User: The target is the chaperone modulatory protein CbpM: MSKSEIVVIESQHEHVLFTLEEVCERCDIHVDIIVEMIEYGIVEPVEPIEPIEQSTESIWYFNSHALVRLQRAQRLMNGLELNLSGVALSLELMDEIEELQQRIVILSRQLP

The starting nanobody, numbered sequentially along its chain, is: EVQLVESGGGLVQAGGSLRLSCVASGIDPLLVLVAWYRQPPGNERDWVATILLVIINYADSVKGRFTVSRDNAKNTLYLQMNSLEPEDTATYYCWDDMRGIWGQGTLVTVSS

Computed backbone of the complex, before any changes:
């Protein structure tokens, strides 16, 4: 089967989007694993700010936040040998811890 | 914000032991997902161990010789290195994955 056509999307200066192929290459993650990560809710693709009218196909794009999250998921899988359920649970708990830590920092700055 | 400082490196003869420290400081410096890496002279950074709270995994090359432990009261992660070999010579780094920060590194030299 031939490879998919790569669509280059022009974005705002500070907003960079990556295609599925670019994410696979940058993260060194097989496409099947990325698809499973999306199904587990580990990462969520984004819609471009302005959709390409020429394309009616469902094309996944990822922002830099998603790229960072995929890289962390890969490190959890490889470093701790977690399956995707374990990765998903770990990331959810880490998100909650990070939110609480940010709240602590904010509250600490408000103390005399 | 949060900073990491490694220490405990030095010169040791083959077969000897060293204990490295990674001290986290700042507001709420809890270490959640962290790793030890090492960079041999003239080479790329190699993974040594990954720690998610109480779950720890090691690279095959150090299993049985290196042990990670932690002291949460001091916000400190330890790497106990036993049965050191000349191949263990490297600058050792701790990395806080959740915050995306590296320590400055501590040099370990193992002489034959």
């Amino acid at each position: 089967m031939s490879k998919s056509e790569i669509v280059v999307i022009e974005s705002q200066h500070e907003h960079v989007l990556f295609t599925l192929e670019e994410v696979c290459e940058r993260c060194d993650i097989h496409v099947d694993i990325i698809v499973e990560m999306i199904e587990y809710g580990i990462v969520e693709p984004v819609e471009p700010i302005e959709p390409i009218e020429q394309s009616t196909e469902s094309i996944w794009y990822f922002n830099s936040h998603a790229l960072v999250r995929l890289q962390r998921a890969q490190r959890l899988m490889n470093g701790l040998e977690l399956n995707l359920s374990g990765v998903a649970l770990s990331l959810e708990l880490m998100d909650e811890i990070e939110e609480l830590q940010q709240r602590i920092v904010i509250l600490s700055r408000q103390l005399p | 914000e949060v900073q990491l400082v490694e220490s405990g490196g030095g010169l040791v003869q083959a077969g000897g032991s060293l204990r490295l420290s990674c001290v986290a400081s700042g507001i709420d410096p809890l270490l959640v997902l962290v790793a030890w890496y090492r960079q041999p002279p003239g080479n790329e950074r190699d993974w040594v161990a990954t720690i998610l709270l109480v779950i720890i995994n090691y690279a095959d090359s150090v299993k049985g010789r290196f042990t990670v432990s932690r002291d949460n009261a001091k916000n400190t992660l330890y790497l106990q290195m036993n049965s050191l070999e000349p191949e263990d010579t490297a600058t050792y780094y701790c990395w806080d994955d959740m915050r995306g920060i590296w320590g400055q590194g501590t040099l370990v030299t193992v002489s034959s």

Model: All structures and effects here come from computed predictions of the interface, with nothing measured in a lab.

User: What does V to Y at position 32 of the nanobody do?

Model: Predicted binding is reduced. V32 in CDR1 rests against target I97, whereas the tyrosine variant has no reliable pose. The ring may be too bulky here, and valine stays.

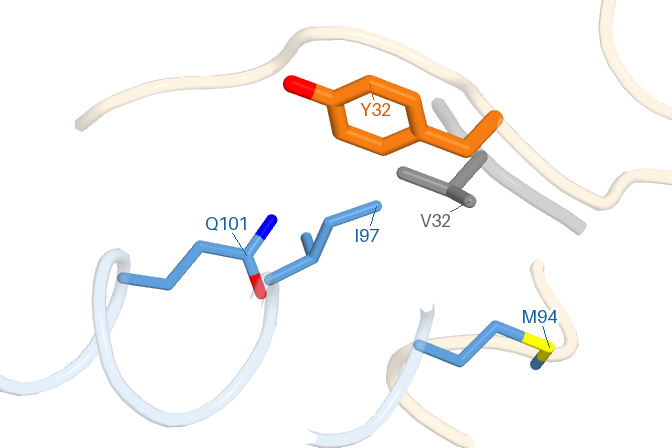
V to Y at position 32 near target M94, I97 and Q101, with the old side chain gray, the new one orange and target residues blue. Each close-up shows one of several predicted models, with close polar atoms joined by dashes; the discussion ignores those that don't recur across predictions.

User: What about W to A at position 95 with D to E at position 97?

Model: The pair is a large predicted loss and is dropped. In the parent sequence's CDR3, W95 lies against target R75, and D97 forms salt bridges with target R72 and R75. The variant cannot be placed confidently, and neither mutation can be blamed alone.

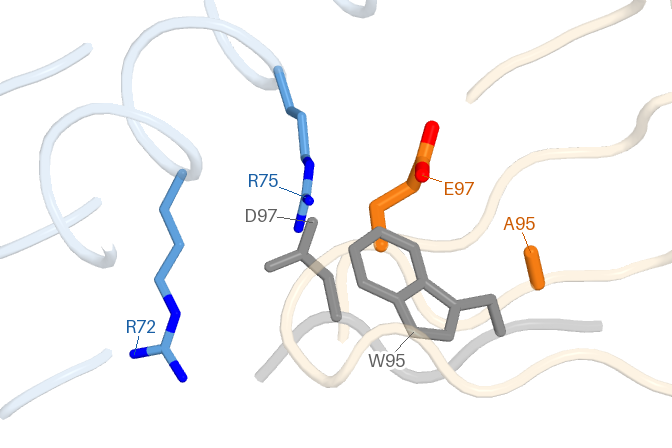
W to A at position 95 and D to E at position 97, with target R72 and R75.

User: And T to S at position 50?

Model: This is predicted to destabilize the complex greatly, so threonine stays. T50 in CDR2 sits against target G79 and L80. Serine keeps the hydroxyl but lacks the methyl, suggesting that this small nonpolar group matters, though no dependable pose confirms it.

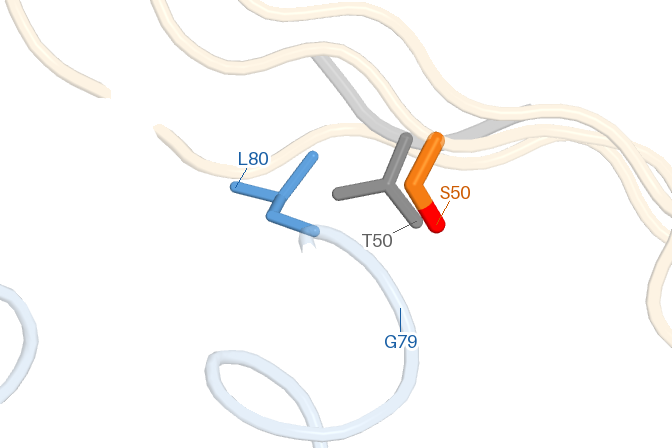
T to S at position 50, with target G79 and L80.

User: How does D to N at position 28 fare?

Model: Predicted binding is unchanged. D28 in CDR1 hydrogen bonds to target Q101 and touches target I104. Neutral asparagine keeps only the I104 contact, so the bond looks dispensable. The parent sequence stands.

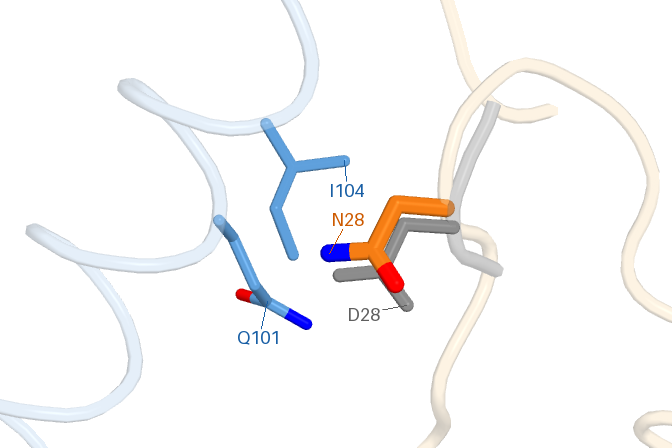
D to N at position 28, with target Q101 and I104.

User: And D to Y at position 28?

Model: It is computed to be neutral and is not kept. Tyrosine also gives up target Q101 while still touching I104, and its ring finds no new partner.

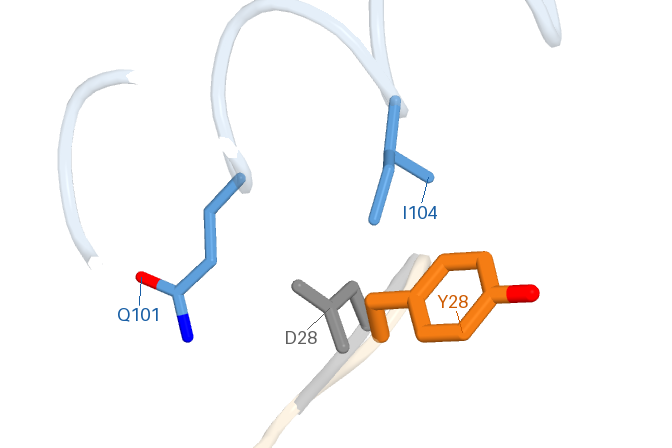
D to Y at position 28, with target Q101 and I104.

User: What about D to Q at position 28?

Model: Predicted binding is again about the same, and aspartate remains. Glutamine touches target Q101 and I104 without the hydrogen bond. Apparently this position needs no negative charge and accepts varied shapes.

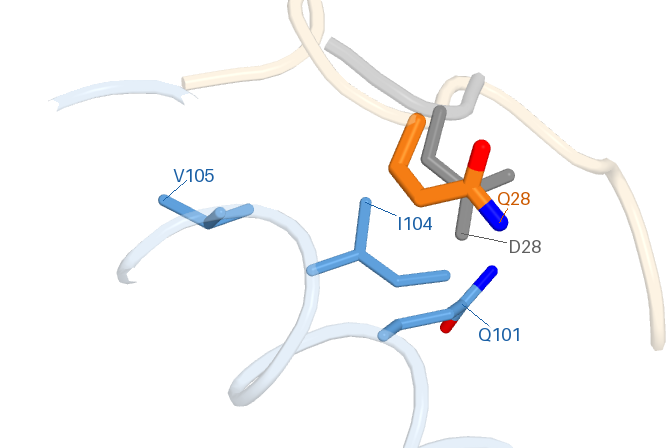
D to Q at position 28, with target Q101, I104 and V105.

User: What happens with L to F at position 33 plus I to L at position 55?

Model: Predicted binding is improved, and this variant becomes the parent sequence. F33 in CDR1 keeps leucine's contacts with target R72, L76 and M94 and adds R75. In CDR2, L55 grazes target L82 as well as L80. An aromatic ring plausibly suits this patch of nonpolar side chains and arginine stems, but either mutation could contribute.

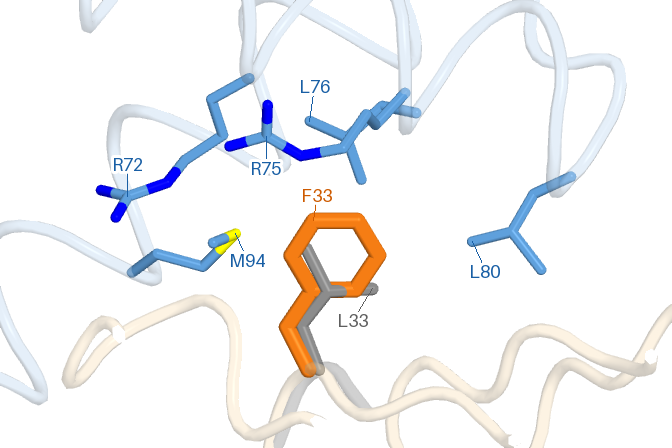
L to F at position 33, with target R72, R75, L76, L80 and M94.

User: How about V to Q at position 32?

Model: It is computed to be strongly unfavorable and is discarded. Valine's packing against target I97 gives way to faint contact with I97 and Q101. Binder D28 loses target I104, although binder N57 gains a hydrogen bond to target E81. Together with the tyrosine result, this suggests a need for a compact nonpolar side chain.

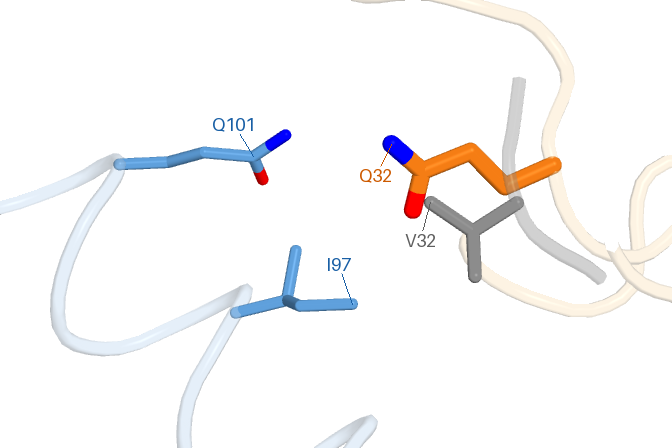
V to Q at position 32, with target I97 and Q101.

User: And D to L at position 97?

Model: Predicted binding is sharply reduced, with no trustworthy pose, so aspartate stays. Leucine cannot form salt bridges to target R72 and R75, which probably accounts for the loss.

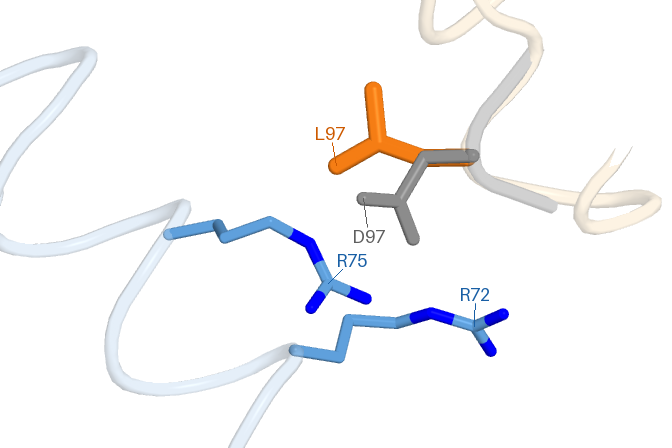
D to L at position 97, overlaid on the parent sequence's pose, with target R72 and R75.

User: What do L to P at position 30 and I to T at position 56 do together?

Model: They give a predicted loss and are not kept. Before and after, position 30 only brushes target Q101, and position 56 target L80. However, binder I27, D28 and F33 lose target V105, I104 and R72, respectively. Proline may reshape CDR1, but its effect is not isolated.

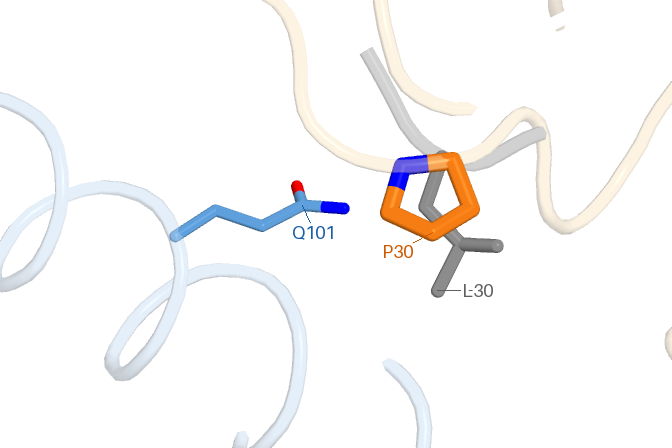
L to P at position 30, with target Q101.

User: What about G to L at position 100?

Model: This mutation is predicted to stabilize the complex and joins the parent sequence. G100 in CDR3 has no lasting contact, while leucine reaches target V68, probably extending the hydrophobic interface along that helix.

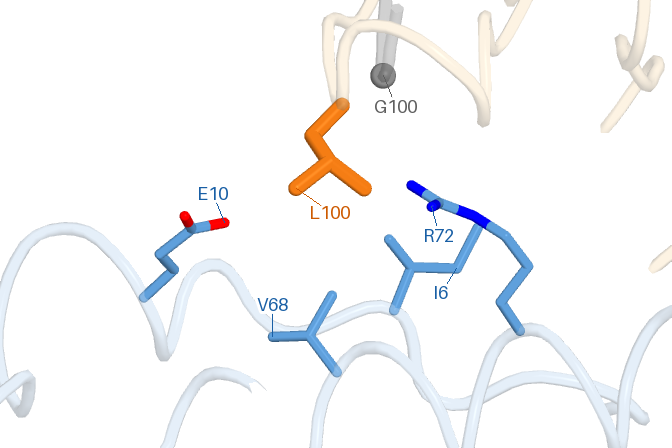
G to L at position 100, with target I6, E10, V68 and R72.

User: And D to G at position 28 with L to K at position 100?

Model: A large predicted loss follows, so neither is kept. Binder D28 contacts target Q101 and I104, and binder L100 target V68, but the variant's placement is uncertain. Lysine's charge may suit V68 poorly, or removing the side chain at 28 may be costly.

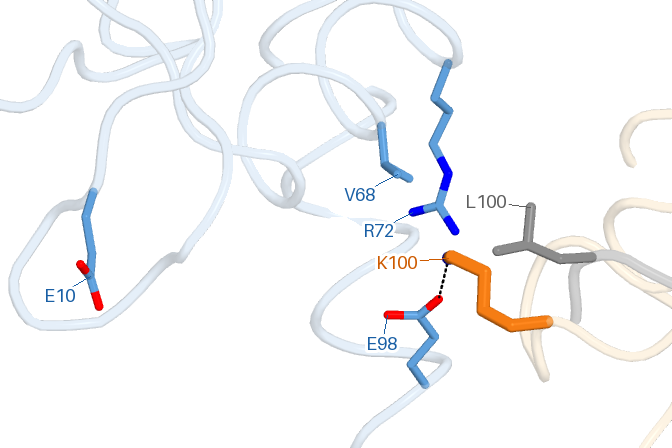
L to K at position 100, with target E10, V68, R72 and E98.

User: How does L to Q at position 30 fare?

Model: Predicted binding is unchanged, and leucine stays. Either residue merely skims target Q101, and binder D28 stops packing against Q101 at no evident cost.

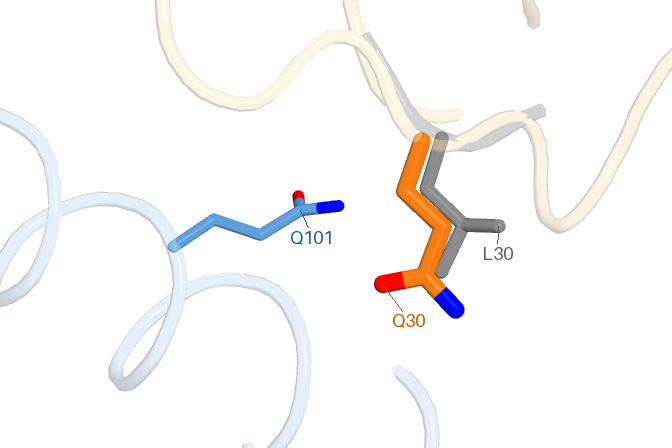
L to Q at position 30, with target Q101.

User: What about L to R at position 30 with F to T at position 33?

Model: The pair is computed to be highly unfavorable and is dropped. Binder R30 only grazes target Q101 and I104. T33 keeps target M94 but loses R72, R75 and L76, although binder M98 gains a backbone hydrogen bond to R72. Losing the ring is a likely cause, though the new arginine may contribute.

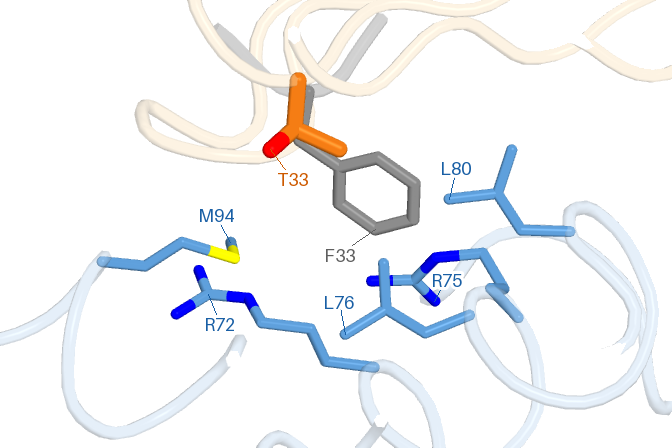
F to T at position 33, with target R72, R75, L76, L80 and M94.

User: And P to G at position 29?

Model: This is a predicted gain, carried into the parent sequence. P29 has no consistent contact and glycine barely reaches target Q101, but other contacts shift. Binder L30 gains a backbone hydrogen bond to Q101, and binder L52 meets target M94. Binder D28 moves its packing from target Q101 and I104 to V105, which binder I27 releases. Glycine's flexibility may let CDR1 settle differently.

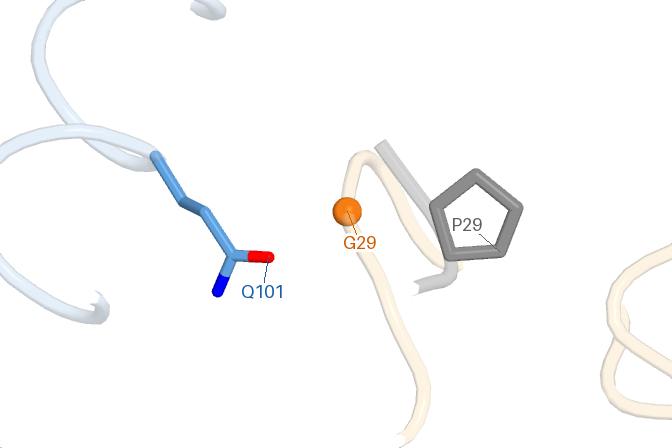
P to G at position 29, with target Q101.

User: What happens with F to W at position 33 and N to Y at position 57?

Model: Predicted binding is greatly reduced, and both are discarded. W33 loses target R75, and Y57 in CDR2 lacks asparagine's hydrogen bond to the target G79 backbone. Binder W47 and T50 also lose G79, and T50 loses target L80. Either larger ring might push the surfaces apart.

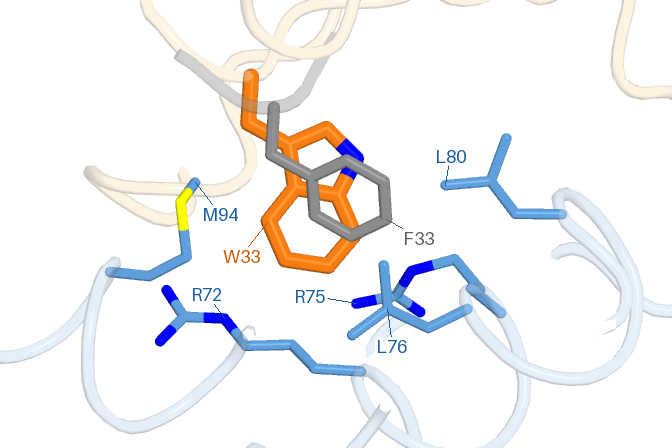
F to W at position 33, with target R72, R75, L76, L80 and M94.

User: How about D to F at position 97 with L to W at position 100?

Model: They are predicted to destabilize the complex severely, so the parent sequence stands. No reliable pose emerges. Phenylalanine cannot replace the salt bridges to target R72 and R75, and whether tryptophan could take over leucine's contact with target V68 remains unresolved.

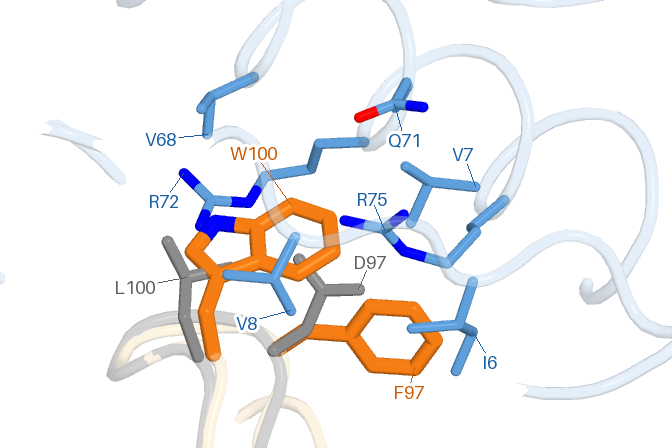
D to F at position 97 and L to W at position 100, overlaid on the parent sequence's pose, near target I6, V68, R72 and R75.

User: And R to N at position 99?

Model: It is computed to be unfavorable, so arginine stays. R99 in CDR3 only brushes target Q101, and asparagine has no steady partner. The cost may be indirect: binder D28 loses target V105, binder L100 loses target V68, and binder L30 loses its backbone bond to Q101, though binder D97 gains packing against target R75.

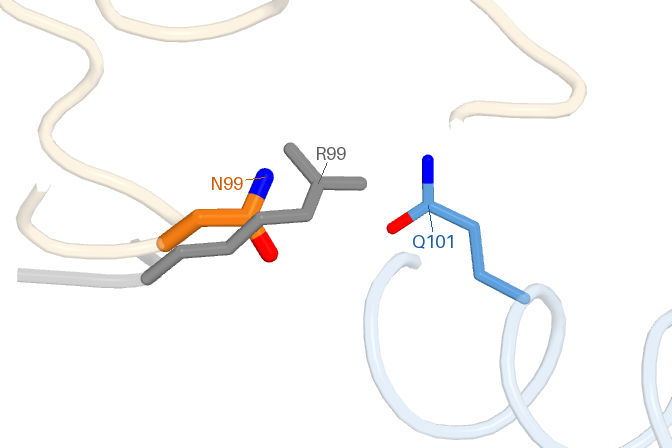
R to N at position 99, with target Q101.

User: What does F to Y at position 33 do?

Model: Predicted binding is reduced, and phenylalanine remains. Tyrosine adds a hydrogen bond to the target L76 backbone but loses target R75, while binder T50 loses target G79. Accommodating the hydroxyl seems to cost more than the bond returns.

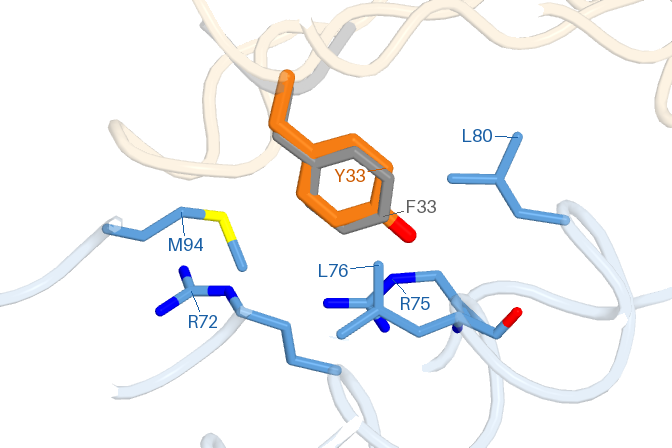
F to Y at position 33, with target R72, R75, L76, L80 and M94.

User: Which design is best overall, and what does this target want?

Model: The best carries L to F at position 33, I to L at position 55, G to L at position 100 and P to G at position 29: EVQLVESGGGLVQAGGSLRLSCVASGIDGLLVFVAWYRQPPGNERDWVATILLVLINYADSVKGRFTVSRDNAKNTLYLQMNSLEPEDTATYYCWDDMRLIWGQGTLVTVSS

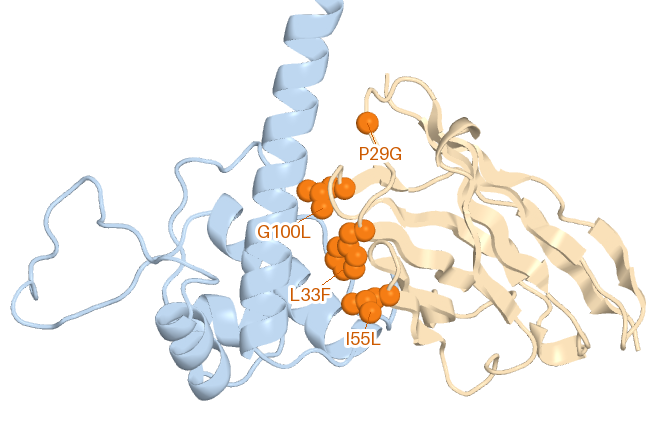
The final complex, with the target pale blue, the binder pale orange and mutated side chains as orange spheres.

Its predicted binding is greatly improved over the start, with moderate confidence in the modelled interface.

The predictions favor aspartate at binder position 97 to pair with target R72 and R75, and phenylalanine at 33 against those arginines and target L76 and M94. They favor compact valine at 32 against target I97, threonine at 50 against target G79 and L80, and leucine at 100 against target V68. Binder N57 supplies a hydrogen bond to the target backbone, while G29 and R99 seem to help indirectly. Binder positions 28 and 30 tolerate some substitution.

The predictions argue against nonpolar residues at 97, larger side chains at 32, serine at 50, asparagine at 99 and tyrosine at 33. Threonine and tryptophan at 33 are also suspect, though each appears only alongside another mutation.